# An antibody Fv against the helical face of PqqD

The surface that this antibody covered on coenzyme PQQ synthesis protein D (PqqD), from Desulfitobacteriaceae, was built mainly from two helices and the loop between them. It offered a small hydrophobic patch surrounded by charged and polar side chains. None of the binders described here was made or assayed, and all structures and binding effects were computed.

Target sequence, possibly a single domain: MSSKSERIGLDSCVGRPKELPTAEVGGEVVMMSLDKGKYFALDSVGSRIWELMEKPQTVKEIIQCLLEEYEVDEQTCRNNVLEFLNKLDEEGLMELIEDR

Starting Fv: VH: DVQLQESGPSLVKPSQTLSLTCSVTGDSITSQIWSWIRKFPGNRLEYMGYVSKDGSTNYNPSLKSRISITRDTSKNQYYLDLNSVTTEDTATYYCANKLGPYWGQGTLVTVSA VL: DIVLTQSPATLSVTPGNSVSLSCRASQSIDFFLHWYQQKSHESPRLLIKYADTRVSGIPSRFSGSGSGTDFTLSINSVETEDFGMYFCQQTGGWPPTFGGGTKLEIK

Folding the sequences together gives this model.
Amino acid sequence: MSSKSERIGLDSCVGRPKELPTAEVGGEVVMMSLDKGKYFALDSVGSRIWELMEKPQTVKEIIQCLLEEYEVDEQTCRNNVLEFLNKLDEEGLMELIEDR
Amino acid sequence: DVQLQESGPSLVKPSQTLSLTCSVTGDSITSQIWSWIRKFPGNRLEYMGYVSKDGSTNYNPSLKSRISITRDTSKNQYYLDLNSVTTEDTATYYCANKLGPYWGQGTLVTVSA
Amino acid sequence: DIVLTQSPATLSVTPGNSVSLSCRASQSIDFFLHWYQQKSHESPRLLIKYADTRVSGIPSRFSGSGSGTDFTLSINSVETEDFGMYFCQQTGGWPPTFGGGTKLEIK
């Protein structure tokens, strides 16, 4: 059994799953989990994180980008990014990239 | 190529308002978060505050209501006003983006009667 | 405010040798620690952001490490242009604060 905080950390490298269907509605991303039969809509910040994940990124790198682009304090940004990524992971909408 | 340059008086009398301008070239002032930082004699650095992309501000509590940071997007400039200065406000003042790499040259402001 | 303590205050080194500079925070700041170089009559120059991310254009002999409260700036094979002041800055708590600096000077 894994907890949300134990599976994804600041040094974790994350990326998009292969062949995940997505669409853009009003500038925001909607993702389709065919395995779970669900749709997931992202807000503007979540859509920006998704954009950053086009190439493998560490959680720290994602946080750095957001802190330079958005008006958010460092701890709030860190906590929100981790929470968002844990949600994507629970739904199979992201991959942990092994450092090879 | 982003460049920042401070301008303003080099001498201010106690109890007056210290007013500085930072001119930004090479980028729109609304595309980044811009800061004021000062360096006191003796190499102590103090972060004074910033103005955000949307024009909102955040200030070091040590400066309380003495500080105001504003901007003029049409001139691509942002400003520092520090009220009721004392000799302890003597420092080199820098404008910079929130977390480097862009810094102005710095301008020494002396507060003296 | 979060206090950053830099040590040593002065570090004398012969060019070609390697050094490490220390920055200790009074409470955890995760990885929100940054390193600046400042030479006489110049503005601070950001070297390392977020503990270990080297800024574009900074030579690879500069590296950062650490997390939480203990941080290190390492300079491999110090060059003559590296002498000057080094400051750490934290952004993990408001307001951001700076350390007192380490002077790197020729031995």

Binder residues carry H: or L: for the heavy or light chain, and target residues have no prefix. Numbering is sequential along each chain.

In the starting model, L:Phe31, L:Phe32 and L:Tyr50 covered the patch formed by Leu10, Ile63 and Leu67. Around it, salt bridges joined L:Asp30 to Arg78, L:Lys49 to Glu68 and L:Asp52 to Lys60, while CDR-H2 met the loop at Glu71. This design was the first running best.

## L:F32Y

The predicted interface after L:F32Y was much less stable. L:Phe32, in CDR-L1, had rested against Ile63, Leu67 and Glu74, but the mutant could not be placed reliably on the target. Tyrosine adds only a hydroxyl, which suggested that the site had little tolerance for extra length or polarity.

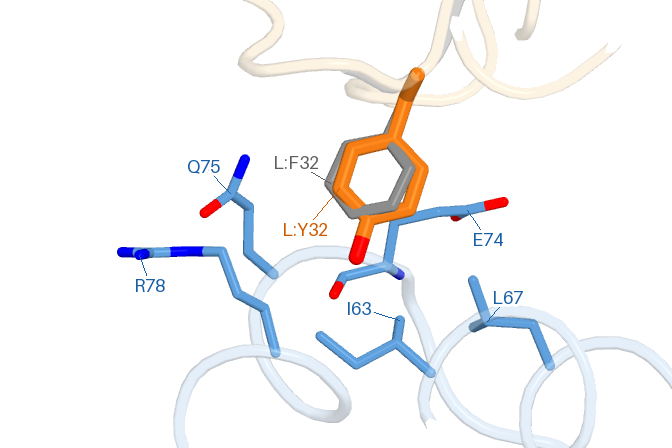
L:F32Y laid onto the earlier design's pose near Ile63, Leu67 and Glu74, with the old side chain gray, the new one orange and target residues blue. In every panel, a dashed line is a polar contact in that particular model; the text follows the consensus of the predictions, so the two can differ.

## L:D52V

In the running best, L:D52V seemed strongly unfavorable to predicted binding. L:Asp52, in CDR-L2, had formed a salt bridge with Lys60, and with valine no dependable binding mode emerged. A branched hydrophobic group may have been a poor neighbor for the charged lysine.

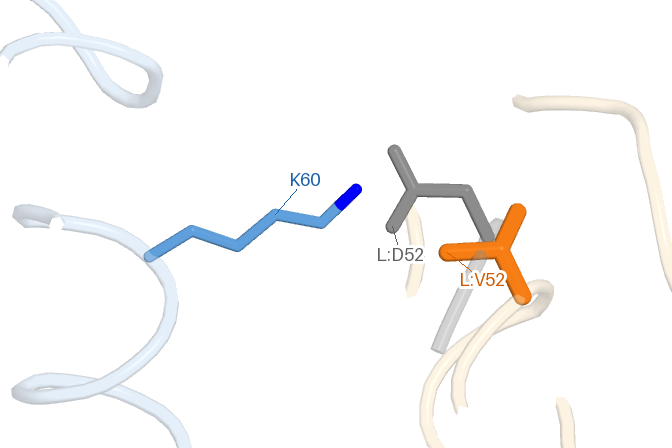
L:D52V beside the target's Lys60.

## H:K53Y

Against the target, H:K53Y made for an essentially unchanged binder in the prediction. H:Lys53, in CDR-H2, had hydrogen-bonded to the backbone of Glu69 and, through its own backbone, to Glu71. Tyrosine bonded to the Glu68 backbone and leaned on Glu71, which also gained a hydrogen bond from H:Tyr50. The exchange was apparently even, and lysine was kept.

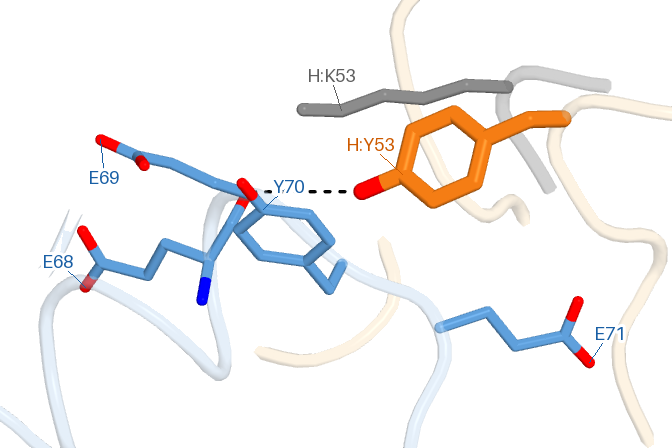
H:K53Y with target residues Glu68, Glu69, Tyr70 and Glu71.

## L:F32R

With L:F32R, the modelled interface was far less stable. The ring's contacts with Ile63, Leu67 and Glu74 gave way to an uncertain placement of the whole Fv. Although Glu74 offered an opposite charge, arginine would also have brought a charged group near hydrophobic residues and Arg78, probably a poor substitute for a flat, nonpolar ring.

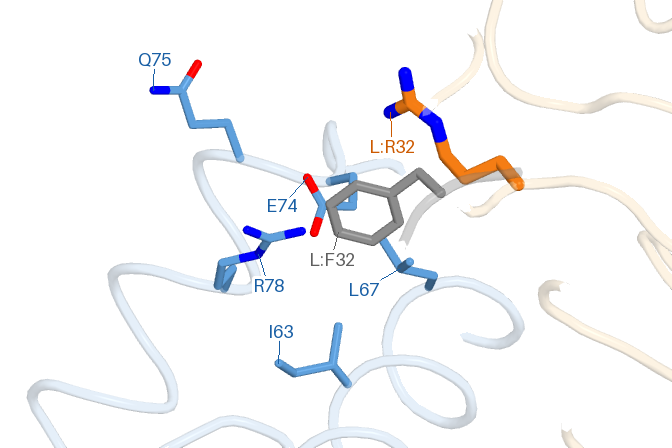
L:F32R among Ile63, Leu67, Glu74 and Arg78.

## L:F31Y

L:F31Y appeared highly detrimental to computed binding. L:Phe31, in CDR-L1, had nestled among Leu10, Lys60 and Ile63, whereas the tyrosine mutant yielded no trustworthy complex. The phenyl ring presumably fitted this niche closely, and a hydroxyl would have needed both room and a hydrogen-bonding partner.

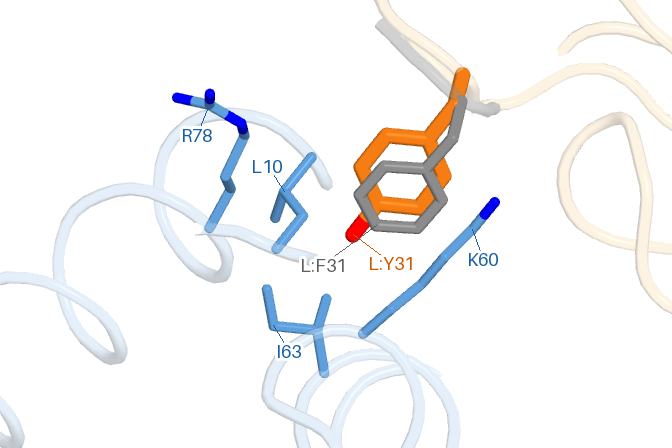
L:F31Y near Leu10, Lys60, Ile63 and Arg78.

## L:G92I

L:G92I made for a better predicted binder and entered the running best. L:Gly92, in CDR-L3, had only grazed Glu74 and Gln75, while isoleucine lay against both. Nearby, L:Asp30 lost its hydrogen bond to Gln75 and gained contact with Leu10. Glutamate and glutamine have nonpolar stems beneath their polar tips, and covering these probably accounted for the gain.

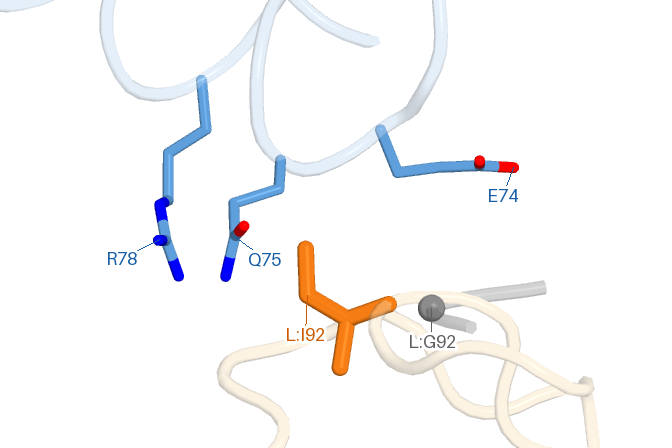
L:G92I with Glu74, Gln75 and Arg78.

## L:F32G

The interface after L:F32G was predicted to be much weaker. In the running best, L:Phe32 now touched Ile63, Glu74 and Arg78, and without it the model settled on no convincing arrangement. Glycine could hardly have crowded the site, so the ring itself seemed to supply necessary packing.

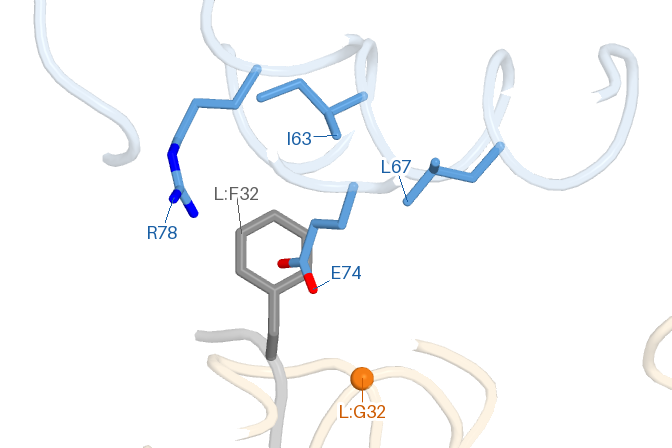
L:F32G near Ile63, Leu67, Glu74 and Arg78.

## L:Y50L

Placed in the running best, L:Y50L seemed very unfavorable to modelled binding. L:Tyr50, in CDR-L2, had lain across Gln64 and Leu67, with its backbone hydrogen-bonded to Lys60. The leucine mutant's position on the target was unresolved. A wholly nonpolar side chain may have suited the amide of Gln64 poorly, though no new contacts were available to confirm this.

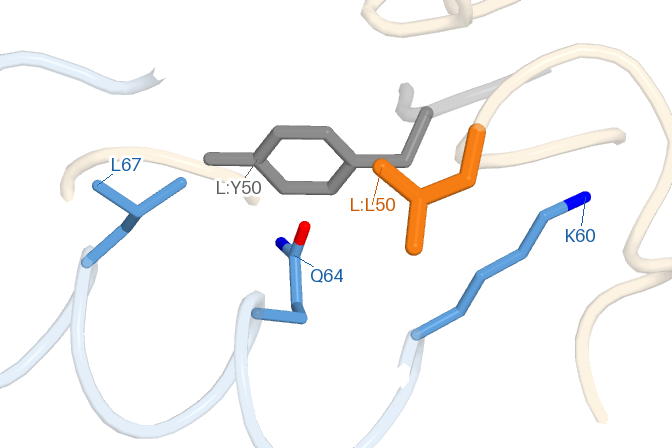
L:Y50L with Lys60, Gln64 and Leu67.

## L:D52K

L:D52K made for a far worse binder by prediction. The aspartate that had paired with Lys60 became a lysine itself, and no reliable complex was obtained. Repulsion between the two positive side chains was the likely cause.

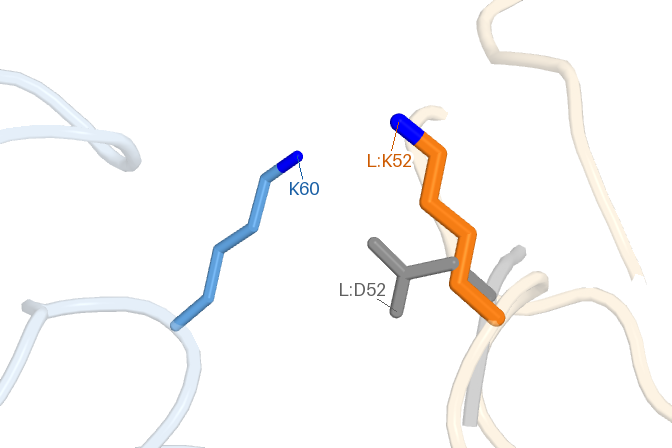
L:D52K next to the target's Lys60.

## H:L99R

The computed interface after H:L99R was more stable, and the mutation joined L:G92I in the running best. H:Leu99, in CDR-H3, had made no consistent contact with the target. Arginine reached Leu67, lay along it and hydrogen-bonded to the backbones of Leu67 and Val72. Its length and hydrogen-bond donors probably suited this acidic region, where backbone carbonyls were within reach.

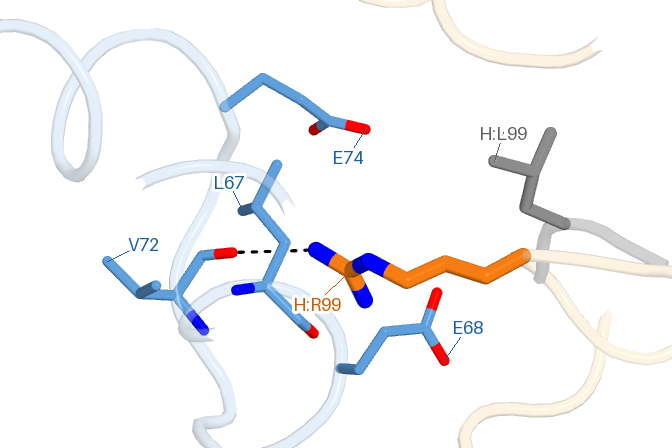
H:L99R with Leu67, Glu68, Val72 and Glu74.

## L:F31E

L:F31E seemed severely unfavorable to predicted binding. The contacts of L:Phe31 with Leu10, Lys60 and Ile63 had no dependable counterpart in the mutant, whose placement was uncertain. Any attraction between glutamate and Lys60 apparently could not repay removing the ring and setting a charge against hydrophobic residues.

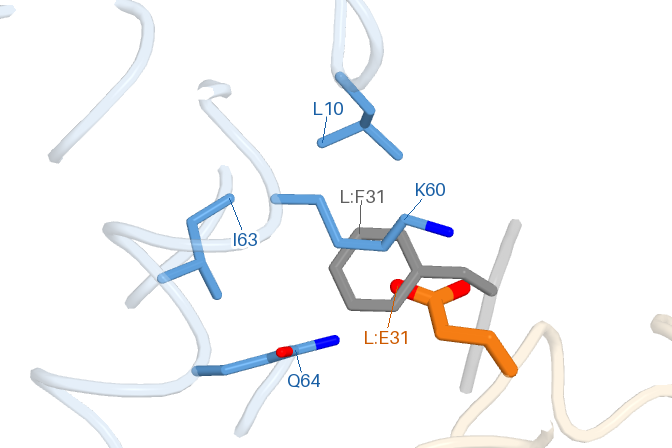
L:F31E among Leu10, Lys60, Ile63 and Gln64.

## L:F32G in the presence of H:Arg99

Against the target, L:F32G again made for a much poorer predicted binder. L:Phe32 had still been touching Ile63, Glu74 and Arg78, and its removal once more left the complex ill-defined. The added heavy-chain contacts evidently did not compensate for the missing ring.

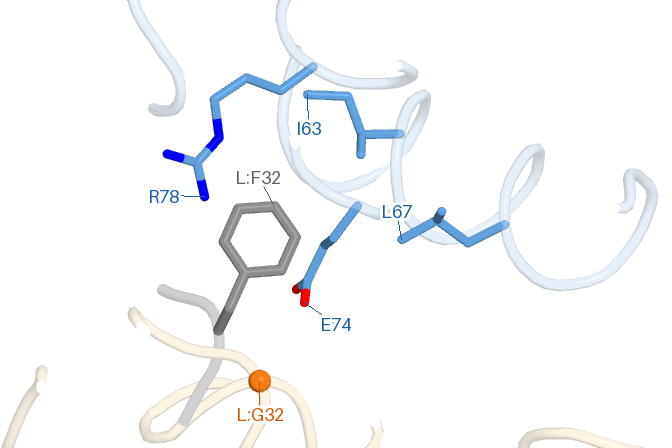
L:F32G with Ile63, Leu67, Glu74 and Arg78.

## L:D52R

The modelled interface after L:D52R was far less stable. In place of the salt bridge, arginine put a positive charge close to Lys60. The Fv shifted on the target, and the L:Tyr50 backbone lost its hydrogen bond to the same lysine. This supported the repulsion inferred for L:D52K.

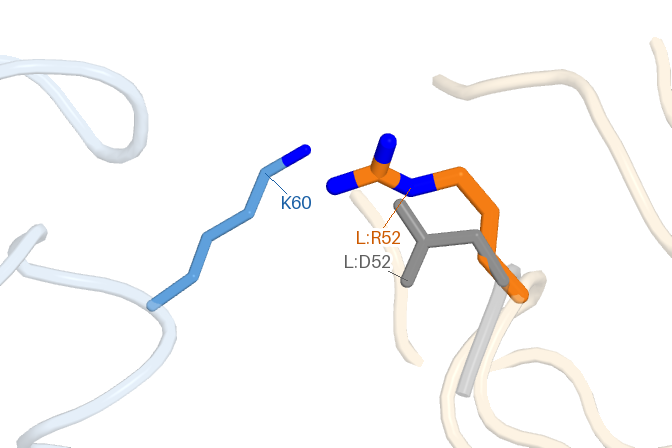
L:D52R beside Lys60.

## L:D52S

L:D52S seemed inconsequential for predicted binding, and aspartate was retained. Serine made no lasting target contact, so the salt bridge to Lys60 disappeared, as did the backbone hydrogen bond from L:Tyr50. The bridge therefore appeared dispensable, perhaps because water competes well for surface charges. Valine, lysine and arginine had probably done their harm through what they introduced.

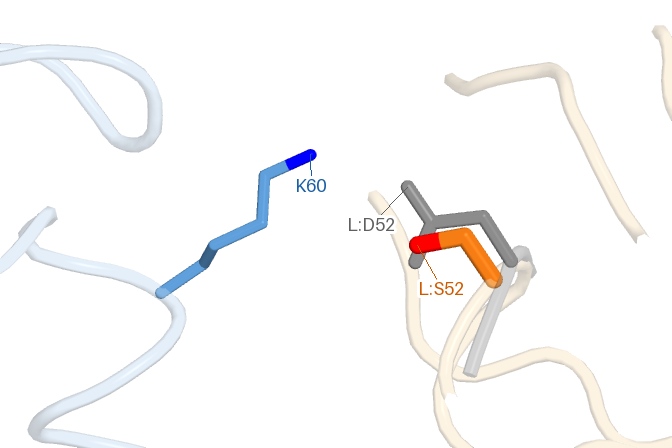
L:D52S near Lys60.

## L:Y50E

L:Y50E made for a better computed binder and was carried into the running best. Glutamate gave up tyrosine's contact with Leu67, but kept the backbone bond to Lys60, stayed against Gln64 and added a hydrogen bond to it. Meanwhile, H:Arg99 gained a salt bridge with Glu68 and lost its bond to the Val72 backbone.

An aromatic ring was thus unnecessary here. Tyrosine and glutamate both have polar ends that leucine lacks, which may explain the contrast, although leucine had been tried before H:Arg99 was present.

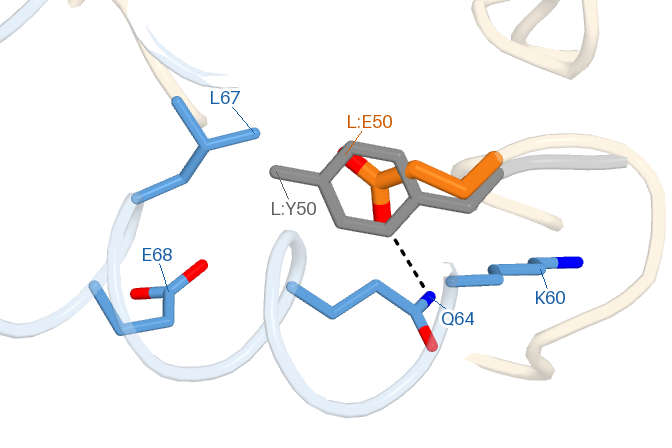
L:Y50E with Lys60, Gln64, Leu67 and Glu68.

## H:S52N

After H:S52N, the predicted interface was about as stable as before. H:Ser52, in CDR-H2, had hydrogen-bonded to Glu71, whereas asparagine simply rested against it. Elsewhere, L:Ile92 gained contact with Arg78. The added packing may have offset the lost bond, and serine stayed in the running best.

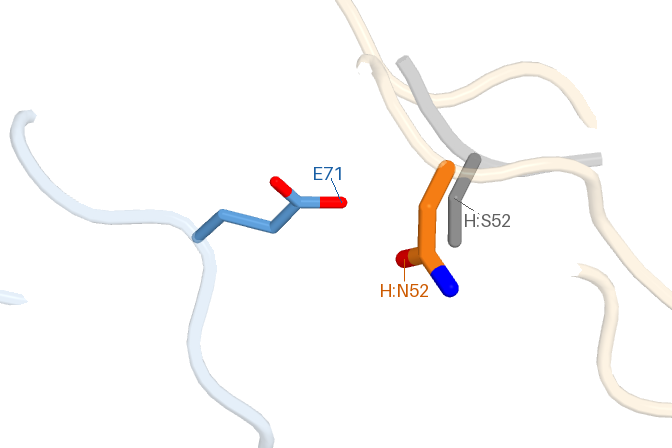
H:S52N beside Glu71.

## L:F31L

In the running best, L:F31L appeared strongly adverse to modelled binding. Leucine preserved the hydrophobic character of the ring that had met Leu10, Lys60 and Ile63, yet the mutant found no credible placement. Together with the tyrosine and glutamate mutants, this suggested that the niche required phenylalanine's size and flat shape as well as its low polarity.

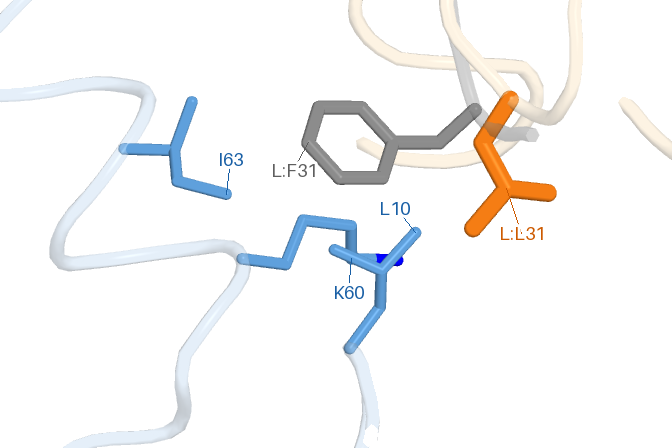
L:F31L among Leu10, Lys60 and Ile63.

## H:D54S

H:D54S made for a worse predicted binder. H:Asp54, in CDR-H2, had sat close to the like charge of Glu71, and serine only brushed that residue. Removing the repulsion might have been expected to help, but H:Ile33 and H:Lys53 both lost their contact with Glu71. Aspartate may have helped to hold the loop in position, though the contacts did not establish how.

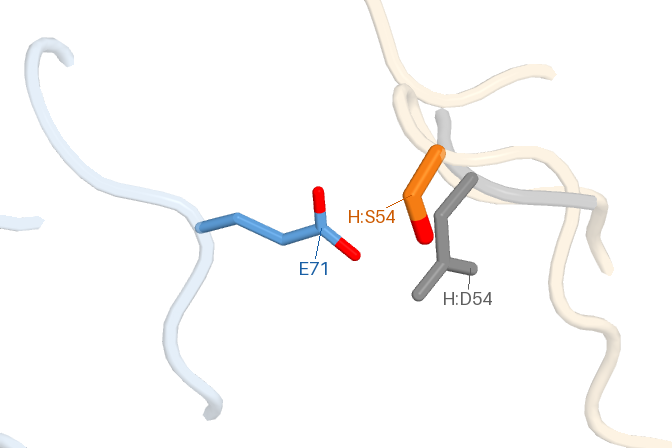
H:D54S near Glu71.

## The final design

The best design overall combined L:G92I, H:L99R and L:Y50E. Its predicted binding was far better than that of the starting Fv, although confidence in the modelled interface was only moderate.

Final Fv: VH: DVQLQESGPSLVKPSQTLSLTCSVTGDSITSQIWSWIRKFPGNRLEYMGYVSKDGSTNYNPSLKSRISITRDTSKNQYYLDLNSVTTEDTATYYCANKRGPYWGQGTLVTVSA VL: DIVLTQSPATLSVTPGNSVSLSCRASQSIDFFLHWYQQKSHESPRLLIKEADTRVSGIPSRFSGSGSGTDFTLSINSVETEDFGMYFCQQTIGWPPTFGGGTKLEIK

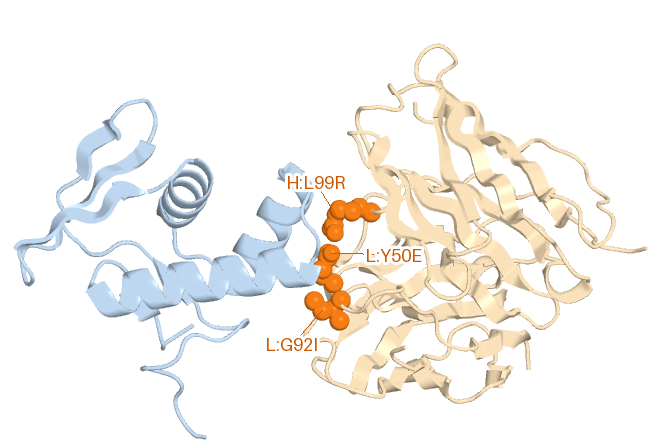
The whole final complex, with the target pale blue, the binder pale orange and the side chains that differ from the start shown as orange spheres.

## What PqqD asked of a binder

The predictions favored phenylalanine at both L:31 and L:32, the first against Leu10, Lys60 and Ile63, and the second against Ile63, Glu74 and Arg78. These rings appeared to carry the interface, since every replacement tried, even tyrosine, was heavily penalized.

Around them, the models favored side chains that reached unused surface or matched its polarity. Isoleucine at L:92 covered Glu74 and Gln75. Arginine at H:99 lay against Leu67 and, in the final model, formed salt bridges with Glu68 and Glu74. Glutamate at L:50 hydrogen-bonded to Gln64, where leucine was one to avoid. Other polar links were never varied, including those from L:Asp30 to Arg78, L:Lys49 to Glu68 and H:Lys98 to Glu74, so their individual worth remained unknown.

Opposite Lys60, the predictions favored a small polar residue at L:52, either aspartate or serine, and argued against valine or a positive charge. Near Glu71, they tolerated asparagine at H:52 and tyrosine at H:53, but preferred aspartate to serine at H:54 despite the neighboring like charge.